Q: The target is the ribosomal subunit interface protein from the Bacteroidota/Chlorobiota group, possibly one domain of it.
Target sequence: MTTEVTFRHFDAKKHPTLHDMALESADKFTQYHSTILSTHVEFTNEPEEKVVEFRVNANGKVVVASDNTDDFKKSLAGAEDKMIRQLKKLKTKTNNHDHERFAPETDKPEF
Starting nanobody, the first baseline, each chain numbered sequentially: QVQLVESGGGSVQAGGSLRLSCAASGSTFIILYMGWYRQAPGKQRELVAAIYGDGDIKYADFVKGRFTISRDNAKNTVYLQMNSLKPEDTAVYYCKARVVLLLPNGGSEPYWGQGTQVTVSS

Co-folded model of the target and the binder:
């Protein structure tokens, strides 16, 4: 498993614990899916909010979750919870019927 | 490239309602979240409500159940139903989308609409 942590629009040295906390979050994701190939964690400082994004490659399927609050640690915790919920849904779907019923096919944006 | 177009602003008496709409268009992309932010003169722009790709929803504390965010995936449109409006809700309301244009290794970028004025009179 490969984990990459990126910091945008702020000095990462002013938040020395965020990198290790992100690695801890990425390690937790392996408890909820058997095949985590990579995790990308991005911290973005914006005037209105502090954003944390997880992008997880779970056996070829990319799952994305984020949260945005006034504090990076809160945003990290919120994004982690959302990612865990999504990974649980992937595990349940795979166990439940073992059939991908649909390949998405559209030129529309997806939520 | 993503474009966001807001509509639905206007003037209303205190206690009234408005419904804001924000339509997203552009190249193929994944929306991480869309939301509504507001800015009153001399104040910092602040979150009002956000809706995430998984359907999760967040409201600012000041909303207190008065506003409802929703989406129509077929139209790539997000709505803000604003009820029980107060004079302190007067602001320019902006739509925001945080979007990933290239998967799986692309970062995300914020896109903002032009803003729509909401004015609530006593």
């Amino acid at each position: 498993m490969t984990t990459e942590v990126t910091f945008r629009h702020f000095d990462a040295k002013k938040h020395p614990t965020l990198h290790d906390m992100a690695l801890e979050s990425a390690d937790k994701f392996t408890q909820y899916h058997s095949t985590i190939l990579s995790t990308h964690v991005e911290f973005t400082n914006e005037p209105e909010e502090k954003v944390v994004e997880f992008r997880v490659n779970a056996n070829g399927k990319v799952v994305v979750a984020s949260d945005n609050t006034d504090d990076f640690k809160k945003s990290l915790a919120g994004a982690e919870d959302k990612m865990i919920r999504q990974l649980k849904k992937l595990k349940t779907k795979t166990n439940n019927h073992d059939h991908e019923r649909f390949a998405p096919e559209t030129d529309k944006p997806e939520f | 490239q993503v474009q966001l177009v807001e509509s639905g602003g206007g003037s209303v008496q205190a206690g009234g309602s408005l419904r804001l709409s924000c339509a997203a268009s552009g190249s193929t992309f994944i929306i991480l979240y869309m939301g509504w932010y507001r800015q009153a003169p001399g104040k910092q722009r602040e979150l009002v409500a956000a809706i995430y790709g998984d359907g999760d929803i967040k409201y600012a504390d000041f909303v207190k159940g008065r506003f409802t965010i929703s989406r129509d995936n077929a139209k790539n449109t997000v709505y803000l139903q604003m009820n029980s409006l107060k004079p302190e809700d007067t602001a320019v309301y902006y739509c925001k989308a945080r979007v990933v244009l290239l998967l799986p290794n692309g970062g995300s970028e914020p896109y903002w609409g032009q803003g729509t004025q909401v004015t609530v009179s006593s």
Structures and binding outcomes alike are computed here, and nothing has been measured.
The first step is Leu32→Met/Gly53→Ala/Asp56→Asn, one mutation in CDR1 and two in CDR2. Up, down, or flat: predicted binding after it?

A: Down, by a large margin, so the baseline stays. In the baseline, binder Leu32 packs against target Glu53 and Val64, Asp56 forms a salt bridge with target Arg85, and Gly53 has no steady contact. The model finds no reliable placement for the variant. One likely factor is that Asn56 has no charge to offer Arg85, but the three mutations can't be separated.

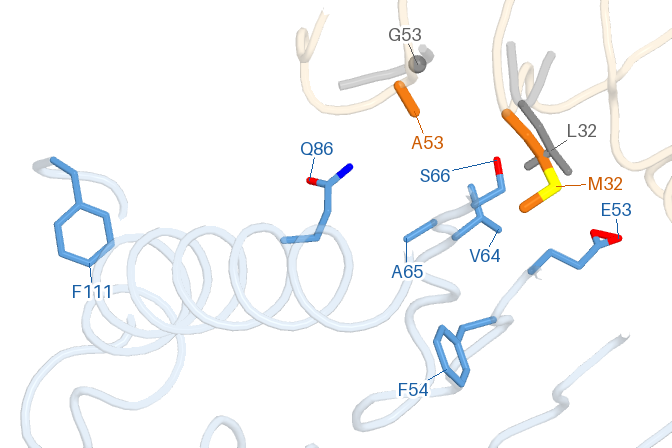
Leu32→Met and Gly53→Ala, with old side chains gray, new ones orange and target residues, including Glu53, Val64 and Gln86, blue. Throughout, dashed lines are the polar contacts of just the one model drawn; the text counts only contacts that most of the models share.

Q: Next is a single CDR1 mutation, Leu32→Asp. Does the variant lose or gain predicted affinity relative to the baseline?

A: It loses affinity, and the predicted drop is large. The baseline is unchanged. Leu32 rests on target Glu53 and Val64, and with Asp there the binding pose is no longer dependable. Asp probably suits the spot badly because it brings a negative charge towards Glu53, which is also negative.

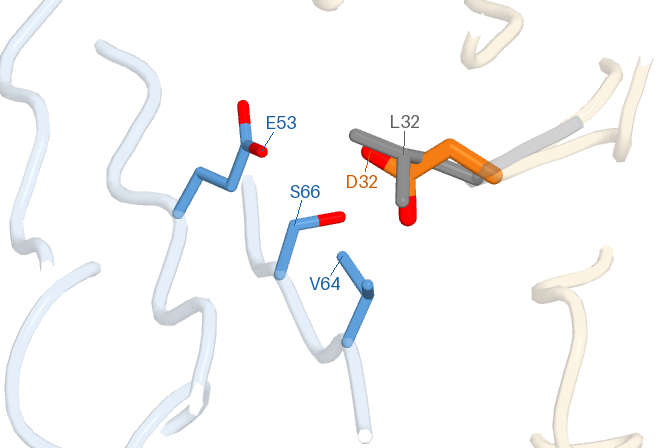
Leu32→Asp, laid onto the earlier design's pose, near target Glu53, Val64 and Ser66.

Q: The next step is Ile30→His/Leu32→Asn/Pro104→Met, two mutations in CDR1 and one in CDR3. Does this variant show enhanced predicted affinity over the baseline?

A: No, it is much diminished, and the baseline holds. Ile30 and Pro104 have no steady target contacts to lose, whereas Leu32 packs on target Glu53 and Val64. The prediction gives no trustworthy pose. Polar Asn is probably a poorer partner for Val64 than greasy Leu, though the other two mutations may contribute.

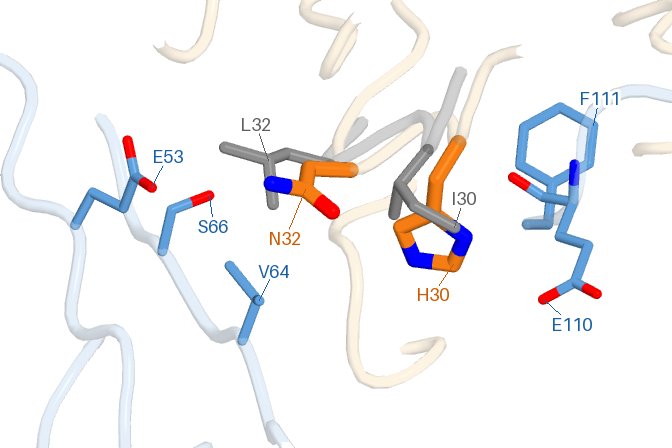
Ile30→His and Leu32→Asn, laid onto the earlier design's pose, with target Glu53, Val64, Ser66 and Phe111.

Q: Now Tyr33→Thr alone, also in CDR1. Is predicted binding better after it, or not?

A: Not. It's far worse, and the baseline stays. Tyr33 hydrogen-bonds to target Glu49 and packs on target Asn68. With Thr, the modelled complex loses its well-defined arrangement. Thr keeps a hydroxyl but is much smaller and has no ring, so it probably can't do both jobs.

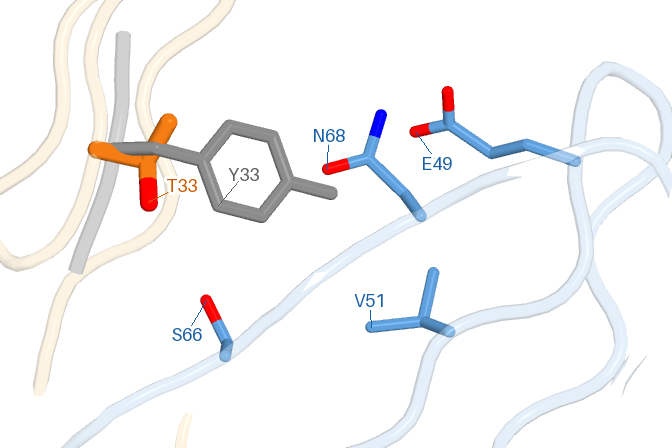
Tyr33→Thr, with target Glu49, Val51, Ser66 and Asn68.

Q: Tyr52→Lys/Val100→Asn/Pro104→Val touches CDR2 once and CDR3 twice. Where does this variant land relative to the baseline?

A: Well below it in predicted binding, so nothing carries forward. Tyr52 hydrogen-bonds to target Asp67 and Asn68 and packs on Lys82. Val100 only grazes Glu53 and Arg55, and Pro104 has no steady contact. The variant's pose can't be trusted. Lys52 would put a positive charge near the target's own Lys82, a plausible part of the problem, but the step doesn't isolate it.

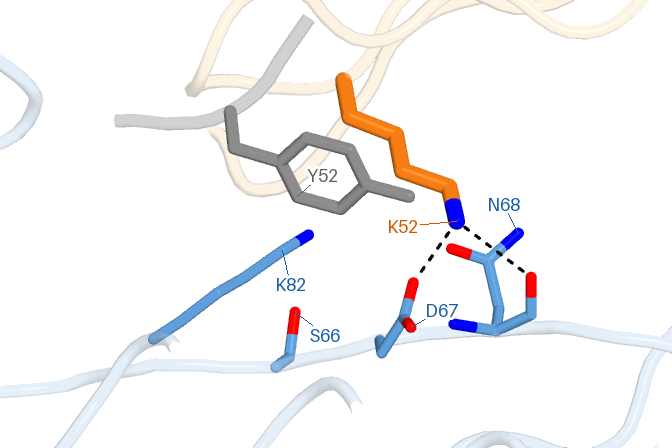
Tyr52→Lys, with target Ser66, Asp67, Asn68 and Lys82.

Q: Next, three CDR3 mutations together: Arg98→Phe/Ser108→Asn/Glu109→Tyr. Does this improve predicted binding to the target?

A: No, it makes it much worse, and the baseline remains. Arg98 forms a salt bridge with target Glu46 and packs on Val51, despite sitting near the like-charged Arg8. Glu109 forms a salt bridge with that Arg8. Ser108 hydrogen-bonds to Glu53, and its backbone bonds to Arg8. No firm pose survives. Losing two charged partners at once is a likely contributor, with no single mutation to blame.

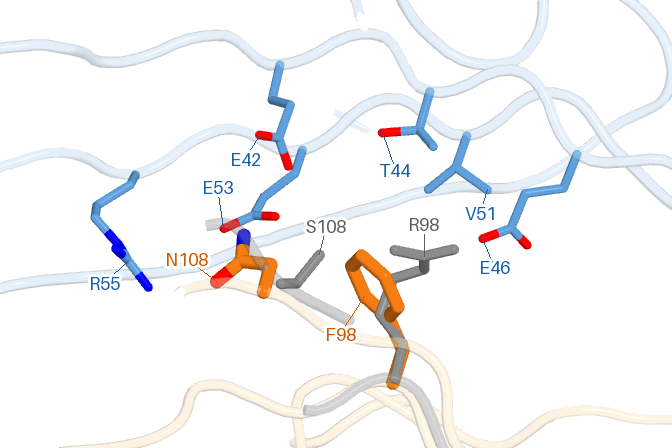
Arg98→Phe and Ser108→Asn, laid onto the earlier design's pose, with target Glu42, Glu46, Val51 and Glu53.

Q: Tyr33→Trp/Lys58→Ile/Gly106→Lys spreads one mutation over each CDR. Up, down, or flat for predicted binding?

A: Down, and steeply. The baseline stays. Tyr33 bonds to target Glu49 and packs on Asn68. Lys58, in CDR2, forms a salt bridge with target Asp67 and a hydrogen bond to the backbone of Asn68. Gly106 makes a backbone hydrogen bond to Arg55. The variant has no settled pose. Ile58 can't replace the charge facing Asp67, which may matter, but the mutations are confounded.

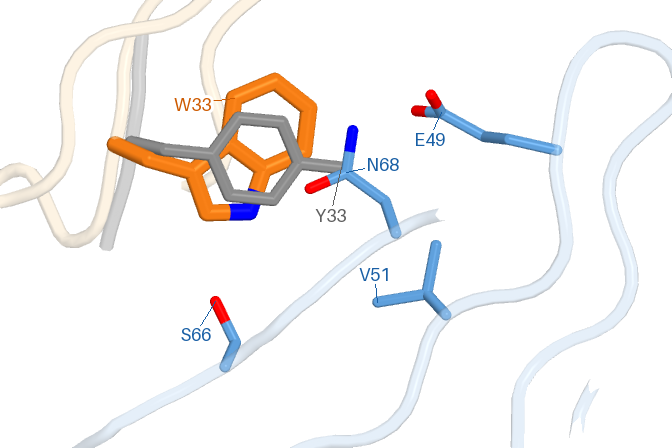
Tyr33→Trp, laid onto the earlier design's pose, with target Glu49, Val51, Ser66 and Asn68.

Q: The next variant is Leu32→Arg/Tyr52→Asn/Pro110→Gly, with one mutation in each CDR. Does it lose or gain predicted affinity relative to the baseline?

A: It loses a great deal, so the baseline is kept. The step alters Leu32's packing on target Glu53 and Val64, Tyr52's contacts with Asp67, Asn68 and Lys82, and Pro110's packing on Glu46. The model can't place the result reliably. Asn52 is smaller than Tyr and lacks its ring, so it probably covers less of Lys82. Each mutation's share is unknown.

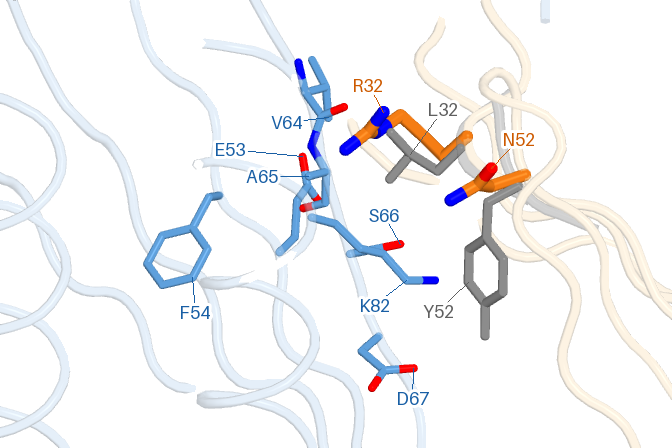
Leu32→Arg and Tyr52→Asn, laid onto the earlier design's pose, with target Glu53, Val64, Asp67 and Lys82.

Q: Three CDR2 mutations come next: Gly53→Tyr/Asp54→Leu/Lys58→Leu. Does this variant show enhanced predicted affinity over the baseline?

A: No, strongly diminished, and the baseline stands. Gly53 has no steady contact, and Asp54 merely skims target Lys82, Arg85 and Gln86. Lys58 does more, with its salt bridge to Asp67 and its bond to the backbone of Asn68. The new complex has no convincing pose. Leu58 has no charge for Asp67, a reasonable partial explanation, though the bulkier Tyr53 and Leu54 can't be excluded.

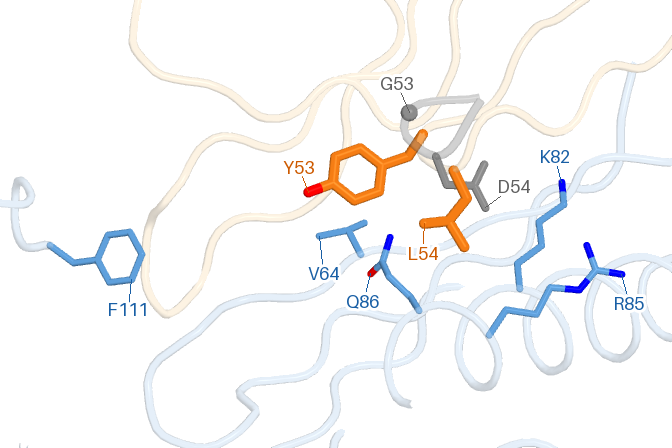
Gly53→Tyr and Asp54→Leu, with target Val64, Lys82, Arg85 and Gln86.

Q: Asp54→Gly/Leu103→Ser pairs a CDR2 mutation with a CDR3 one. Is predicted binding better, or not?

A: Better, yes, by a plain margin. Both mutations carry forward into a new baseline. Asp54 had only slight contact with target Lys82, Arg85 and Gln86, and Gly54 has none. Position 103 has no steady target contact before or after. The contacts don't explain the gain, and the pair can't be split.

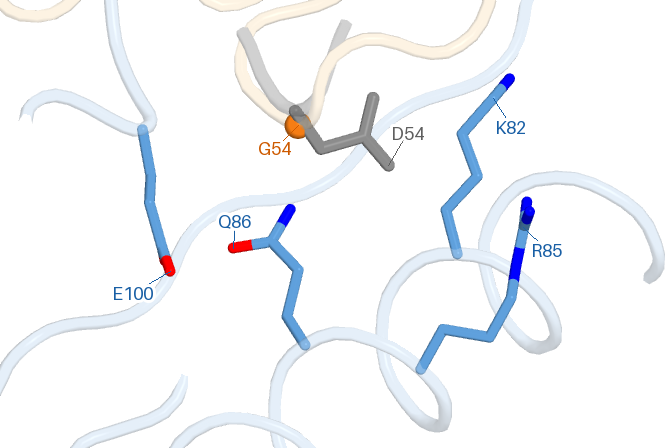
Asp54→Gly, with target Lys82, Arg85, Gln86 and Glu100.

Q: On that new baseline, Tyr33→Asn is tried alone. Where does it land?

A: Far below the baseline in predicted binding, so Tyr33 stays. The Tyr still bonds to target Glu49 and packs on Asn68, and with Asn the pose becomes unreliable. Asn is polar but small and ringless, so it probably can't match Tyr's combination of contacts.

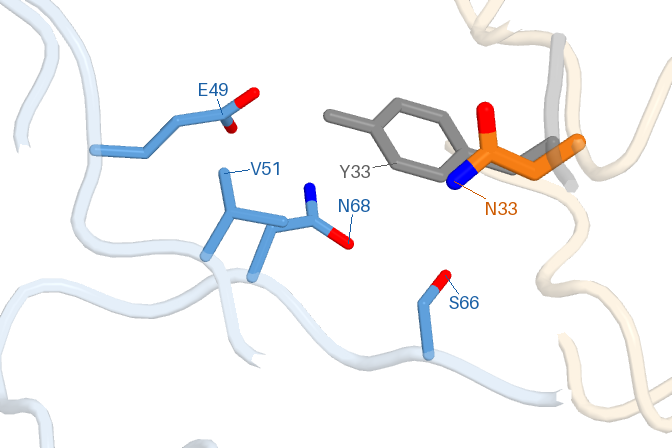
Tyr33→Asn, laid onto the earlier design's pose, with target Glu49, Val51, Ser66 and Asn68.

Q: Lys58→Asn is the next single mutation, in CDR2. Does it improve predicted binding?

A: No, it makes it far worse, and the baseline is unchanged. Lys58's salt bridge with target Asp67 and its bond to the backbone of Asn68 both disappear. Asn58 only brushes Asp67 and Lys82. The likely reason is that Asn is shorter and uncharged, so it can't form the salt bridge.

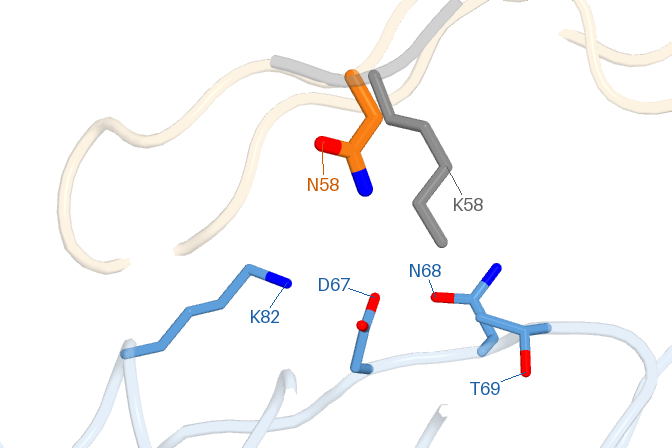
Lys58→Asn, with target Asp67, Asn68, Thr69 and Lys82.

Q: Gly54→Asp/Ser108→Asn restores the original residue at 54 and changes CDR3 at 108. Up, down, or flat for predicted binding?

A: Down, by a lot, and the baseline keeps Gly54 and Ser108. Asn108 retains the backbone bond to target Arg8 and the bond to Glu53, while adding side-chain bonds to Arg8 and Glu42 and packing on Glu53. Asp54 again lightly touches Lys82, Arg85 and Gln86. The pose shifts, however, and binder Asp56 no longer packs on Lys82. These contacts don't account for so large a drop.

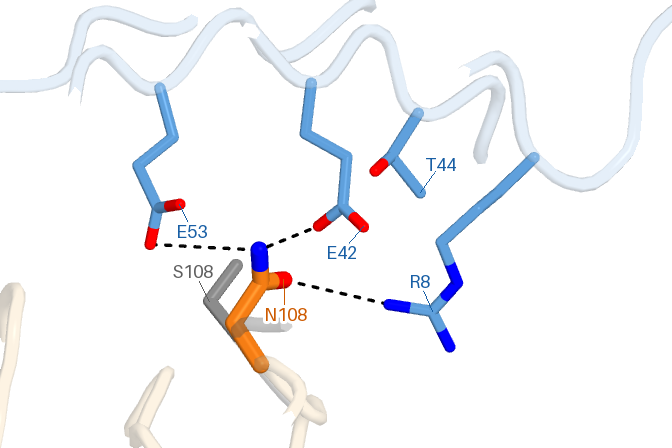
Ser108→Asn, with target Arg8, Glu42, Thr44 and Glu53.

Q: Tyr52→Gln/Asp56→Gln/Leu102→Val makes two mutations in CDR2 and one in CDR3. Does it lose or gain predicted affinity?

A: It loses affinity heavily, so the baseline stays. Tyr52 bonds to target Asp67 and Asn68 and packs on Asn68 and Lys82. Asp56 packs on Lys82 and forms a salt bridge with Arg85. Leu102 has no steady contact. No dependable pose remains. Gln56 lacks the negative charge that suits Arg85, probably one cost among several.

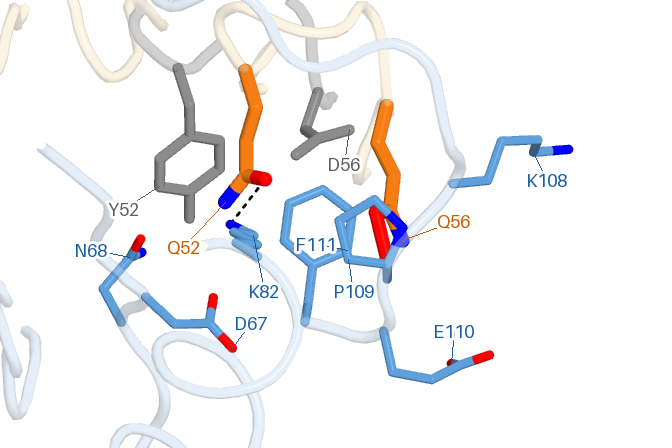
Tyr52→Gln and Asp56→Gln, with target Asp67, Asn68, Lys82 and Phe111.

Q: Gly53→Ala now stands alone in CDR2. Does it show enhanced predicted affinity over the baseline?

A: Yes, plainly enhanced, and Ala53 joins the baseline. Gly53 had no steady contact, whereas Ala53 makes a backbone hydrogen bond to target Gln86. Elsewhere, Ile30 now packs on Pro109, Tyr52 packs on Ser66, and Asn73 bonds to the backbone of Phe111. Ala's small added bulk may favor this arrangement. The same mutation was in the first step, so that failure can't be pinned on it.

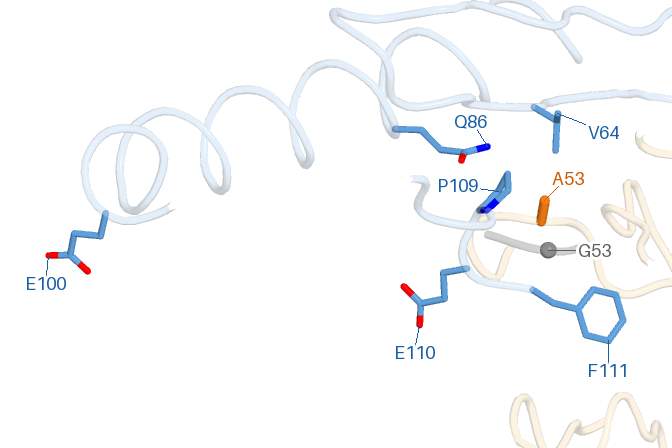
Gly53→Ala, with target Val64, Gln86, Pro109 and Phe111.

Q: Tyr33→Phe/Asp56→Arg combines CDR1 and CDR2. Is predicted binding better after it, or not?

A: Not. It's much worse, and the baseline holds. Phe33 packs on target Glu49 but loses Tyr's hydrogen bond there and its packing on Asn68. Arg56 loses the salt bridge with Arg85 and barely reaches Thr69. The pose shifts, moving Leu32 from Glu53 and Val64 to Ser66. Arg56 probably clashes in charge with Lys82 and Arg85, but Phe33 may also contribute.

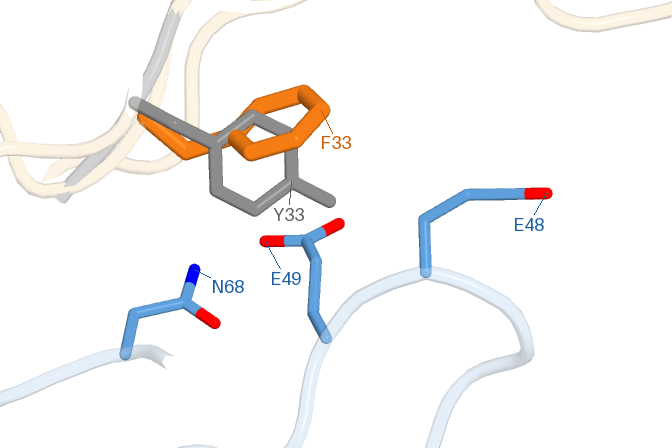
Tyr33→Phe, with the old binder laid onto the new pose, near target Glu48, Glu49 and Asn68.

Q: Tyr33→Phe/Asp56→Gly/Gly106→Pro puts one mutation in each CDR. Where does this variant land?

A: Far below the baseline in predicted binding, so none of it is kept. Phe33 packs on target Glu48 and Glu49 without Tyr's hydrogen bond. Gly56 touches nothing steadily, and Pro106 packs on Arg55 but loses the backbone bond. The pose shifts again: Tyr52 gains a bond to the backbone of Glu48, but Leu32 leaves Glu53 and Val64. With no side chain to pair with Arg85, Gly56 is a likely weakness, not an isolated one.

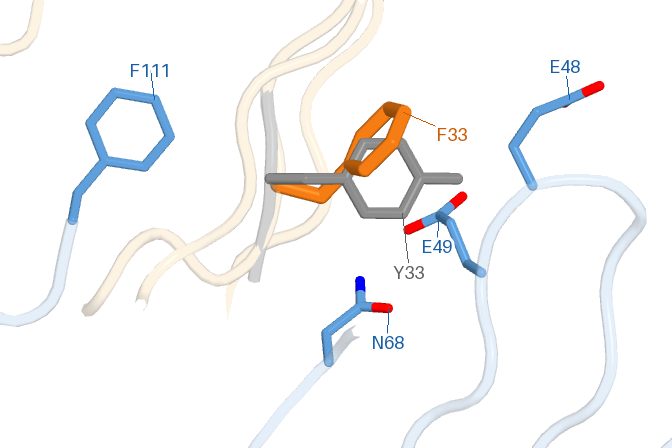
Tyr33→Phe, with the old binder laid onto the new pose, near target Glu48, Glu49, Asn68 and Phe111.

Q: Thr28→Leu/Leu32→Phe/Pro110→Ala makes two CDR1 mutations and one in CDR3. Does it improve predicted binding?

A: Yes, plainly, and all three carry forward. Phe32 keeps Leu's packing on target Glu53 and Val64 and adds Ser66, probably because its ring is larger. Leu28 has no steady contact, and Ala110 only grazes Glu46, where Pro110 had packed. Arg98 moves out of Arg8's range, packs on Thr44 and Glu53, and gains a salt bridge with Glu53. The credit belongs to the set, not to any one mutation.

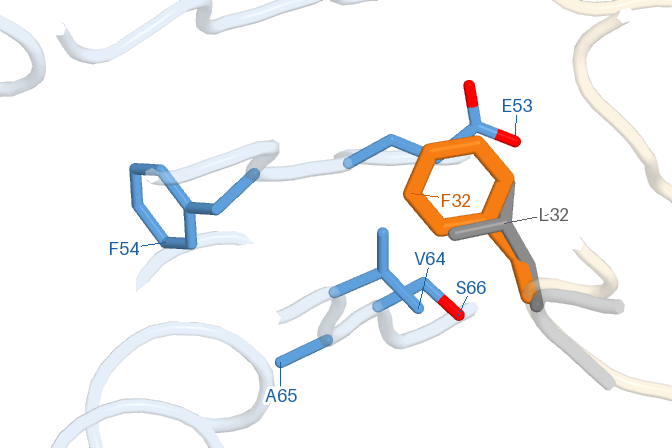
Leu32→Phe, with target Glu53, Val64, Ala65 and Ser66.

Q: Which design is best overall, and what does this target want from a binder?

A: The last variant is the best, predicted to bind far better than the start.
Final nanobody: QVQLVESGGGSVQAGGSLRLSCAASGSLFIIFYMGWYRQAPGKQRELVAAIYAGGDIKYADFVKGRFTISRDNAKNTVYLQMNSLKPEDTAVYYCKARVVLLSPNGGSEAYWGQGTQVTVSS

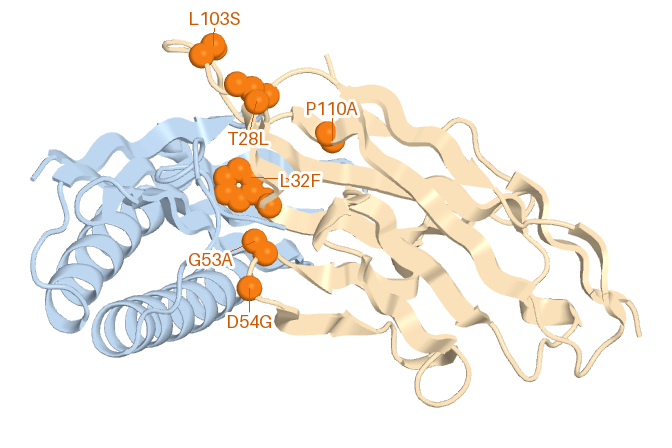
The whole final complex, with the target pale blue, the binder pale orange and the side chains that differ from the start shown as orange spheres.

The predictions favor Tyr at 33, for its bond to target Glu49 and packing on Asn68: Thr and Asn each fail alone, and Trp and Phe fail in combinations. They favor a long, positive Lys at 58 for Asp67. Asn fails there alone, and Ile and Leu fail in company.

At 32 they favor a greasy side chain, with aromatic Phe in the best design. Asp fails alone and should be avoided. Met, Asn and Arg appear only in losing combinations, so their own effects are less certain.

Tyr52 and Asp56 look worth keeping, since every replacement tried sits in a losing set. Asp56 suits the positive Lys82 and Arg85. In CDR3, Arg98 faces Glu46 and Glu53 while Glu109 faces Arg8, so keeping those charges is sensible, though neither was tested alone. Ser108→Asn loses in both combinations despite good contacts in one.

Small residues are favored at 53 and 54: Ala53 helps alone, while Gly54 helps only alongside Ser103. Lys96, near Glu46 and Glu49, and the framework contacts with Phe111 also help form the final interface, but no mutation tests them.